# Fitting an antibody to a DUF5659 domain

A site built from helices, loops and a strand poses a mixed chemical problem. Its oily side chains sit among charged and polar groups, and a binder must cover the former without stranding the latter away from water. The target here is a DUF5659 domain-containing protein from Katanobacteria, possibly just one domain of it, and the binder is an antibody Fv.

Target: MRDTNKKYETQNLNLAGALHTKGCTLIDFTKNPDSKITFIFDHYVDCKEYEKQWLLNTLEVKAFEYSQSLKLMKGVLYGDR

Starting design: VH: EVQLVESGGGLVQPGGSLRLSCAASEFTLSDYRMSWVRQAPGKGLEWVSVIFPSGNTFYADSVKGRFTISRDSSKNTLYLQMNSLRAEDTAVYYCARREYGAALDYWGQGTLVTVSS VL: DIQMTQPPSPLFASVGDRVTITCRASQSINKRLAWYQQKPGKAPKLLIYKASTLQSGVPSRFSGSGSETEFTLTISSLQPDDFATYYCQQVFMPVLTFGQGTKVEIK

The two are predicted to dock like this:
């Protein structure tokens, strides 16, 4: 298993916004049969560490940057145009 | 070494159509976000379109509804179908690869599209 | 939506000068900024990504700074090979946008 090439996936919109704010790269997304979006990130090891901080309620982000990252995750990534 | 080679440019009348191709070598094209970027003579760079590994696409407002980005994984080739061409679409068109963490790290040599009466 | 503004071209400089090129984003882009160099008749070449990270093979005289809306590309000692046009690009949104470019010309 190649950990350096492993991609991090989440359906948690708010976590995805936080990962994007922390510098993780959103490299793709897919729409699941239940209409939920799976967000796909690079930087698997960093994403797992931020997920841990999220679950422990210790993850910190700048509010404006988070709001912009959330808008991106919510807005169907401008592909709705 | 990674290579991108564009082709299919030429002279076309306003309202016409043209399909550009970008052949990729030394990497699997469908594993990367691939973009088209254009540059009008004497002008700056303008991003045109991107296709994601999943097949999701995005377009600049100036080309939305007229241009279609696509790929053929069996030929490792990216395409740009350009319809309803206008004089302002005259430009050199580059294909470019976006690496996971940032920016357009490999570019082709470009192919010239001239839209003129 | 995100507009990238570079100062008017050209910027005149001599070999050995410290050259600073600025780029302003219309909103915070959280360091998602790239710099490219382009010479006439050639495709752009990536210099810097994530505002301050040098691409492999780029000379160390190039550096980048900025984090929110104001970004700079600095060439610490201009070399003959550095006369070119420089573009910034936001890579925050999937709809990418470039600045209009800054041409560095010999004084």
């Amino acid at each position: 298993m190649r950990d350096t090439n492993k991609k991090y996936e989440t359906q948690n919109l708010n976590l995805a916004g936080a990962l994007h704010t922390k510098g993780c790269t959103l490299i793709d997304f897919t729409k699941n049969p239940d209409s939920k979006i799976t967000f796909i990130f690079d930087h698997y090891v960093d994403c797992k560490e931020y997920e841990k901080q999220w679950l422990l309620n210790t993850l910190e982000v700048k509010a404006f940057e988070y709001s912009q990252s959330l808008k991106l995750m919510k807005g169907v990534l401008y592909g709705d145009r | 070494e990674v290579q991108l080679v564009e082709s299919g440019g030429g002279l076309v009348q306003p309202g016409g159509s043209l399909r550009l191709s970008c052949a990729a070598s030394e990497f699997t094209l469908s594993d990367y976000r691939m973009s088209w970027v254009r540059q009008a003579p004497g002008k700056g760079l303008e991003w045109v379109s991107v296709i994601f590994p999943s097949g999701n696409t995005f377009y600049a407002d100036s080309v939305k509804g007229r241009f279609t980005i696509s790929r053929d994984s069996s030929k490792n080739t990216l395409y740009l179908q350009m319809n309803s061409l206008r004089a302002e679409d005259t430009a050199v068109y580059y294909c470019a690869r976006r690496e996971y963490g940032a920016a357009l790290d490999y570019w082709g040599q470009g192919t010239l599209v001239t839209v003129s009466s | 939506d995100i507009q990238m503004t570079q100062p008017p071209s050209p910027l005149f400089a001599s070999v050995g000068d410290r050259v600073t090129i600025t780029c302003r984003a219309s909103q915070s882009i959280n360091k998602r900024l790239a710099w490219y160099q382009q010479k006439p008749g050639k495709a752009p070449k990536l210099l810097i990504y994530k505002a301050s990270t040098l691409q492999s093979g780029v000379p160390s005289r190039f550096s980048g700074s900025g984090s929110e809306t104001e970004f700079t590309l600095t060439i610490s000692s201009l070399q003959p090979d550095d006369f070119a046009t420089y573009y910034c690009q936001q890579v925050f949104m999937p709809v990418l946008t470039f600045g209009q470019g800054t041409k560095v010309e010999i004084k």

All structures and outcomes here are computed, with no experiment to confirm them. Each round makes swaps in the template, the best design so far, and is compared with it. Numbering runs sequentially along each chain, and "heavy" and "light" always mark binder residues.

## Light CDR1 and its heavy-chain counterparts

Problem: What happens when light S28R and light R32L move an arginine along CDR-L1?

Solution: Predicted binding is weaker, so the template stays. Light R32 lies against target H20 and hydrogen bonds to the backbone of target H20 and C24, whereas leucine only rests on target G23. Light R28 trades serine's contact with target F64 for a salt bridge to target E65, but approaches the like-charged target K62. Light E68 also loses its salt bridge to that lysine. Either swap could be responsible.

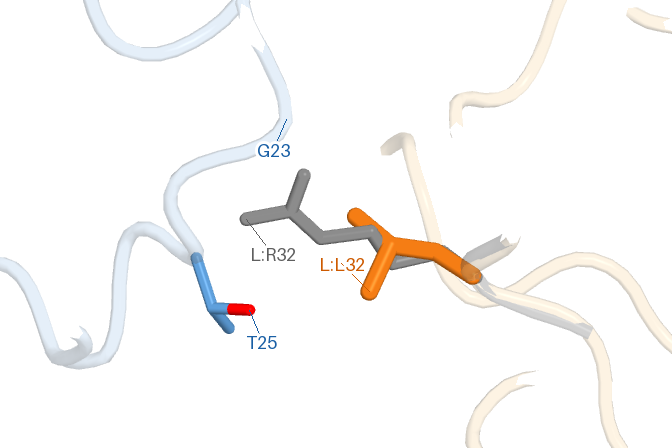
Light R32L near target G23 and T25, with the old binder overlaid on the new pose, the old side chain gray, the new one orange and target residues blue. Each close-up shows one of several predicted models, with close polar atoms joined by dashes; only those that persist from model to model count as bonds in the text.

Problem: How does the design fare with heavy N56A, in CDR-H2, plus light R32N?

Solution: The pair weakens predicted binding and is dropped. In the template, heavy N56 lies against target F29 and hydrogen bonds to its backbone. Alanine has no amide for that bond, and asparagine at light 32 lacks arginine's reach. The variant cannot be placed with confidence, so these explanations are inferences.

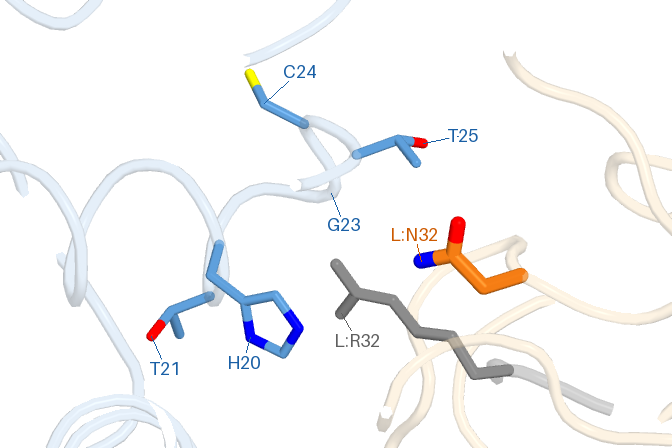
Light R32N with target H20, T21, G23, C24 and T25.

Problem: Heavy F52Y adds a hydroxyl to a CDR-H2 ring. Does it matter?

Solution: Predicted binding is about the same, and the template is kept. Both rings sit against target I27 and D28 on the strand, and the hydroxyl finds no evident partner.

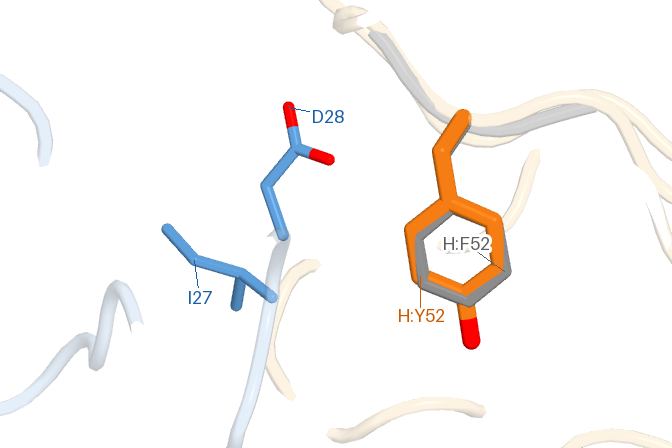
Heavy F52Y beside target I27 and D28.

Problem: What follows when light N30L replaces an amide with a hydrocarbon of similar size?

Solution: Little changes in predicted binding, and asparagine stays. Leucine keeps the contact with target E65 but gives up a hydrogen bond to the backbone of target T21. That bond appears dispensable, perhaps because water can take its place.

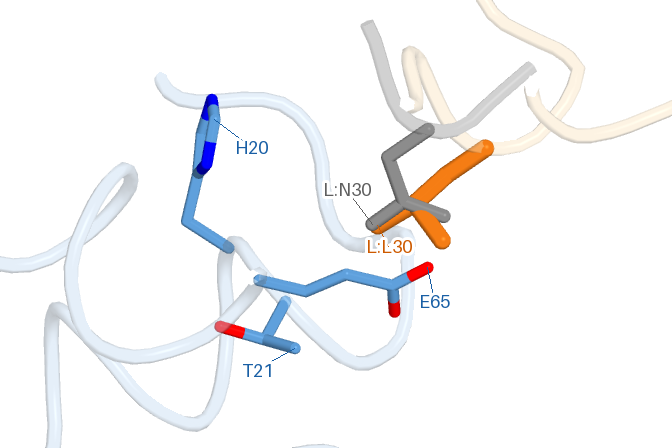
Light N30L near target H20, T21 and E65.

## The heavy chain and the target strand

Problem: What does heavy R33Y do in CDR-H1?

Solution: Predicted binding is far weaker, and the swap is discarded. Arginine hydrogen bonds to the backbone of target L26 while lying against target I27. No reliable pose emerges with tyrosine, whose rigid ring probably cannot reproduce the fit of a long, flexible donor.

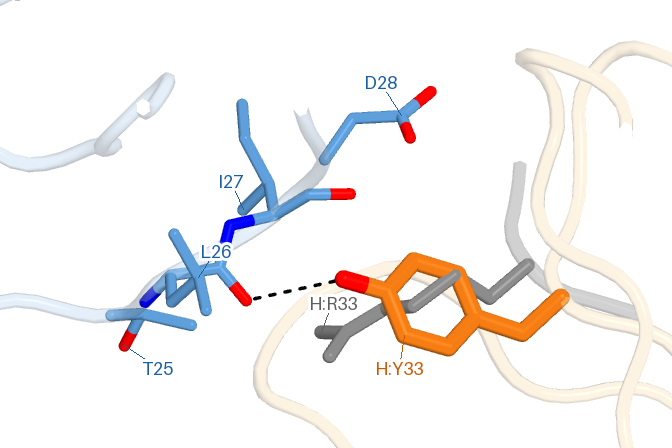
Heavy R33Y with target T25, L26, I27 and D28.

Problem: How does the branched, oily side chain of heavy N56I compare?

Solution: It gives weaker predicted binding and is not kept. The variant's placement is uncertain, but isoleucine cannot make asparagine's hydrogen bond to the backbone of target F29. Since this swap comes alone, it suggests that an oily surface is no substitute for the amide.

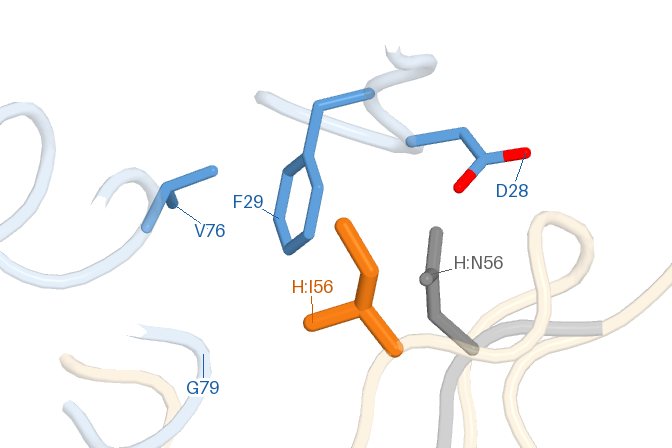
Heavy N56I with target D28, F29, V76 and G79.

## The CDR3 loops

Problem: What is the effect of removing a CDR-H3 ring with heavy Y100L?

Solution: Predicted binding holds level, leaving the template as it is. Tyrosine's contact with target D42 disappears, but the hydrogen bond to target T25 survives because it comes from the binder's backbone. The ring seems to add little.

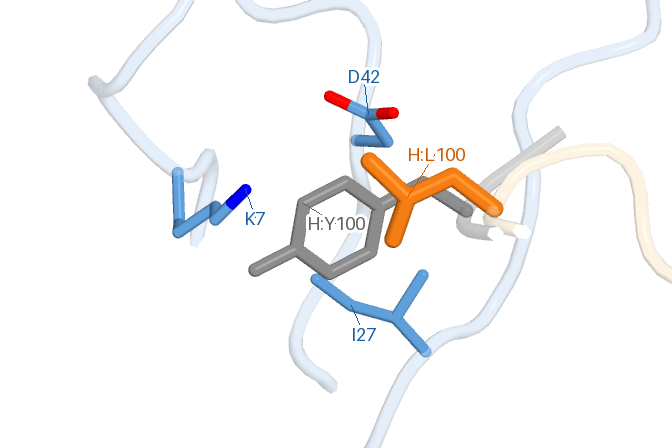
Heavy Y100L near target K7, I27 and D42.

Problem: What comes of light M93S and light P94L, neighbors in CDR-L3?

Solution: Predicted binding is stronger, and both swaps enter the template. Methionine and proline each rest on target L72, in a helix. Afterward, serine only grazes it while leucine maintains the contact. Leucine suits an oily partner, and removing proline may let the loop settle differently, but the contacts do not explain the gain or assign it to either swap.

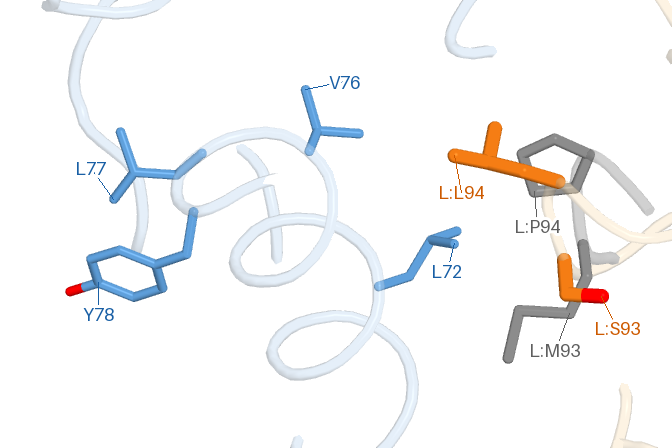
Light P94L and M93S with target L72, V76, L77 and Y78.

## CDR-H2 and the light-chain loops

Problem: Heavy S54T and heavy N56Q each add a carbon while keeping the polar group. What results?

Solution: Predicted binding becomes much weaker, and neither is kept. In the starting design, heavy S54 hydrogen bonds to target D28 through both backbone and side chain, and also to the backbone of target F29, as heavy N56 does. Such bonds depend on distance and angle, which an added branch or longer chain could upset. With no dependable pose and the swaps combined, the cause remains open.

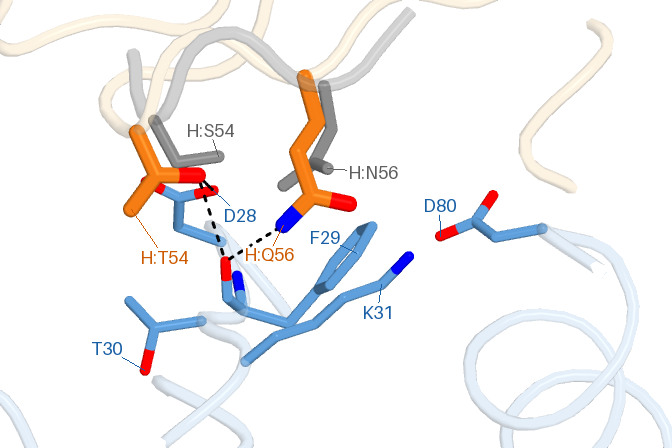
Heavy S54T and N56Q with target D28, F29, T30, K31 and D80.

Problem: What if heavy F52Y is paired with light F92N?

Solution: The result is weaker predicted binding, so the template stands. Heavy Y52 again keeps its contacts with target I27 and D28. Light F92 sits against target H20 and Q68, whereas asparagine merely brushes target H20 and L72. Light L94 gains contact with target V76, evidently without compensating. Because heavy F52Y was neutral on the earlier template, losing the light-chain ring is the likelier cause.

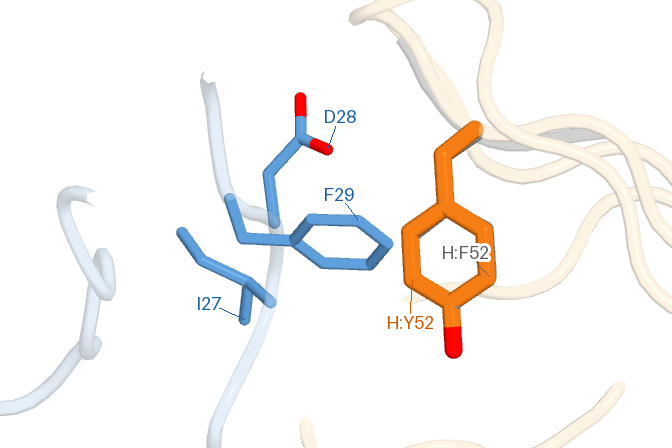
Heavy F52Y with target I27, D28 and F29.

Problem: How do heavy S54I and light R32K fare together?

Solution: Predicted binding is weaker by a wide margin, and both are dropped. Isoleucine removes the hydroxyl that bonds to target D28. Lysine keeps the positive charge but lacks arginine's broad, flat donor group, which suits the backbone of target H20 and C24. The complex is too uncertain to show which loss matters.

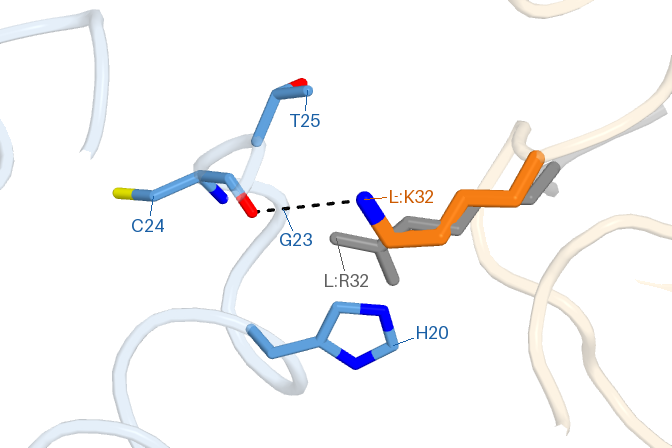
Light R32K with target H20, G23, C24 and T25.

Problem: What happens when heavy F52L exchanges the ring for a smaller hydrocarbon?

Solution: This swap strengthens predicted binding and joins the template. Contact shifts from target I27 and D28 to target D28 and F29. Elsewhere, light F92 gains a backbone hydrogen bond to target H20, and both light F92 and S93 settle against target L72, although light E68 loses its salt bridge to target K62. The smaller side chain may allow the whole Fv to seat more closely.

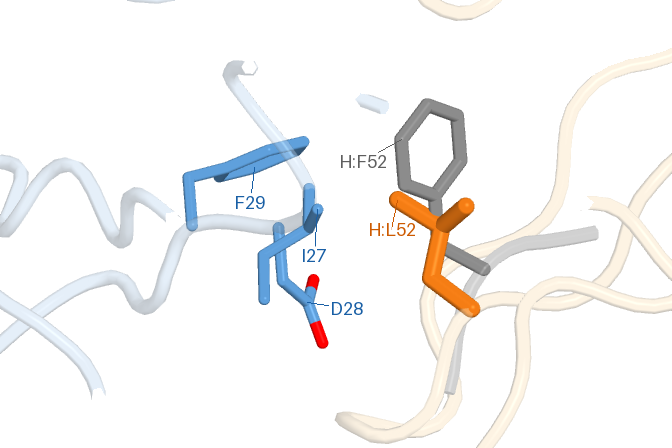
Heavy F52L beside target I27, D28 and F29.

Problem: What does light R32N do on its own?

Solution: Far weaker binding is predicted, so arginine remains. Asparagine loses the hydrogen bonds to the backbone of target H20 and C24 and only skims target G23 and T25. Heavy L52 also loses touch with target F29, light F92 with target Q68, and light S93 with target L72. Arginine's reach appears to help hold both chains in position.

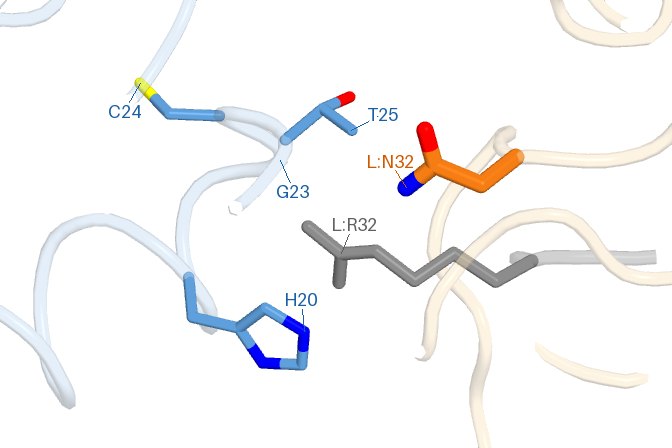
Light R32N with target H20, G23, C24 and T25.

## CDR-H3 and the edges of the site

Problem: What does a negative charge from heavy Y100D bring?

Solution: Predicted binding is essentially unchanged, and the swap is left out. In this template the tyrosine has no persistent target contact. Aspartate forms a salt bridge with target R2 but sits near the like-charged target D42, so attraction and repulsion may cancel.

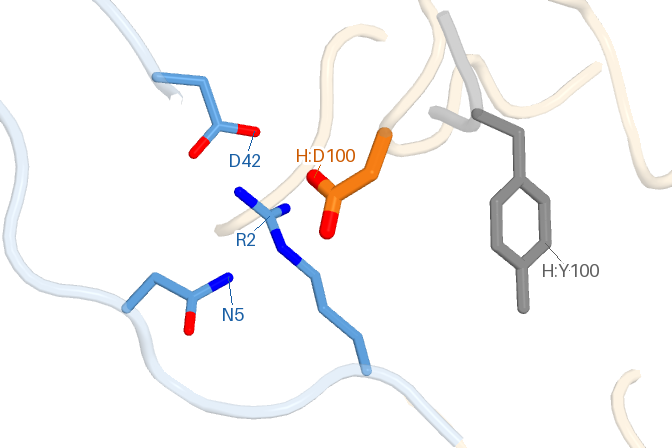
Heavy Y100D near target R2, N5 and D42.

Problem: What follows from combining heavy F58L, in CDR-H2, with heavy Y100E?

Solution: Stronger binding is predicted, and the template takes both swaps. Heavy F58 rests on target F29 and R81, yet neither new side chain keeps a lasting target contact. Instead, light Q27 meets target Q68 and light L94 reaches target I27. A small shift in seating is plausible, but the contacts do not reveal why, or which swap helps.

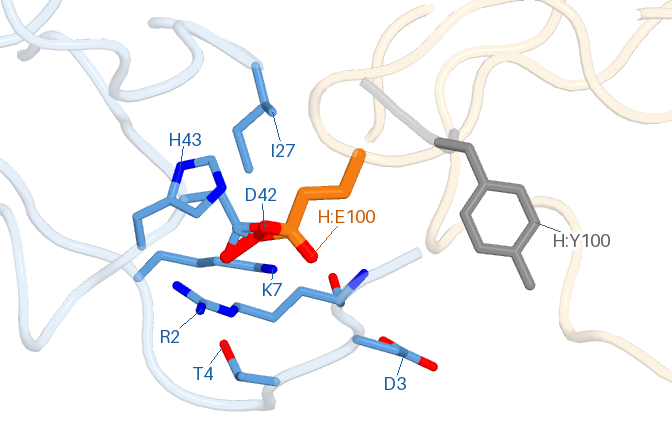
Heavy Y100E near target R2, K7, I27 and D42, with the old binder overlaid on the new pose.

Problem: What is the result of heavy P53K together with heavy E100D?

Solution: Predicted binding is much weaker, and the template is retained. Proline rests on target D28. Lysine gains a backbone hydrogen bond there but brings its charge near target K7. Heavy D100 forms a salt bridge with that same target lysine while approaching target D42, and heavy R33 loses its bond to the backbone of target L26. Aspartate was tolerated earlier, which casts suspicion on heavy P53K without isolating it.

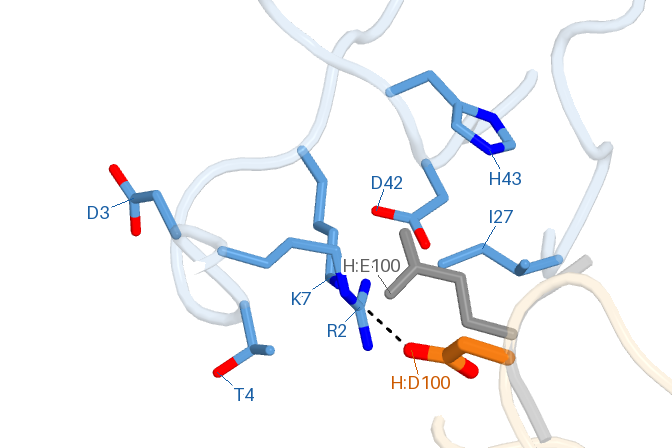
Heavy E100D near target R2, K7, I27 and D42.

## The whole interface

The best design carries heavy F52L, F58L and Y100E with light M93S and P94L. Its predicted binding is far stronger than that of the start, and its modelled interface is moderately confident.

Final design: VH: EVQLVESGGGLVQPGGSLRLSCAASEFTLSDYRMSWVRQAPGKGLEWVSVILPSGNTLYADSVKGRFTISRDSSKNTLYLQMNSLRAEDTAVYYCARREEGAALDYWGQGTLVTVSS VL: DIQMTQPPSPLFASVGDRVTITCRASQSINKRLAWYQQKPGKAPKLLIYKASTLQSGVPSRFSGSGSETEFTLTISSLQPDDFATYYCQQVFSLVLTFGQGTKVEIK

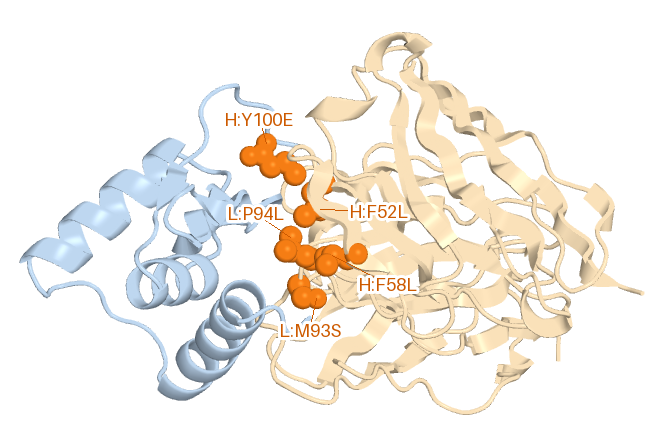
The final complex, with the target pale blue, the binder pale orange and the side chains that differ from the start as orange spheres.

The predictions favor arginine at light 32 and heavy 33, where long donors reach the target backbone at H20, C24 and L26. Along target D28 and F29, they favor the compact polar pair of heavy S54 and N56. The evidence for heavy S54, as for keeping heavy P53, comes only from combined swaps.

Around these anchors, the models prefer leucine to a ring at heavy 52 and appear to favor phenylalanine at light 92, against target H20, Q68 and L72. Light S93 and L94 work as a pair, with serine on target L72 and leucine ending up against target L26, I27 and F29. Light 30 accepts leucine, and heavy 100 tolerates varied side chains, with glutamate favored in company with heavy L58.

The changes to avoid, by these predictions, are replacing either anchoring arginine, enlarging the polar pair or making it oily, and adding a charge where the target offers a like charge beside the opposite one. None of the salt bridges made by a swapped side chain comes with stronger predicted binding.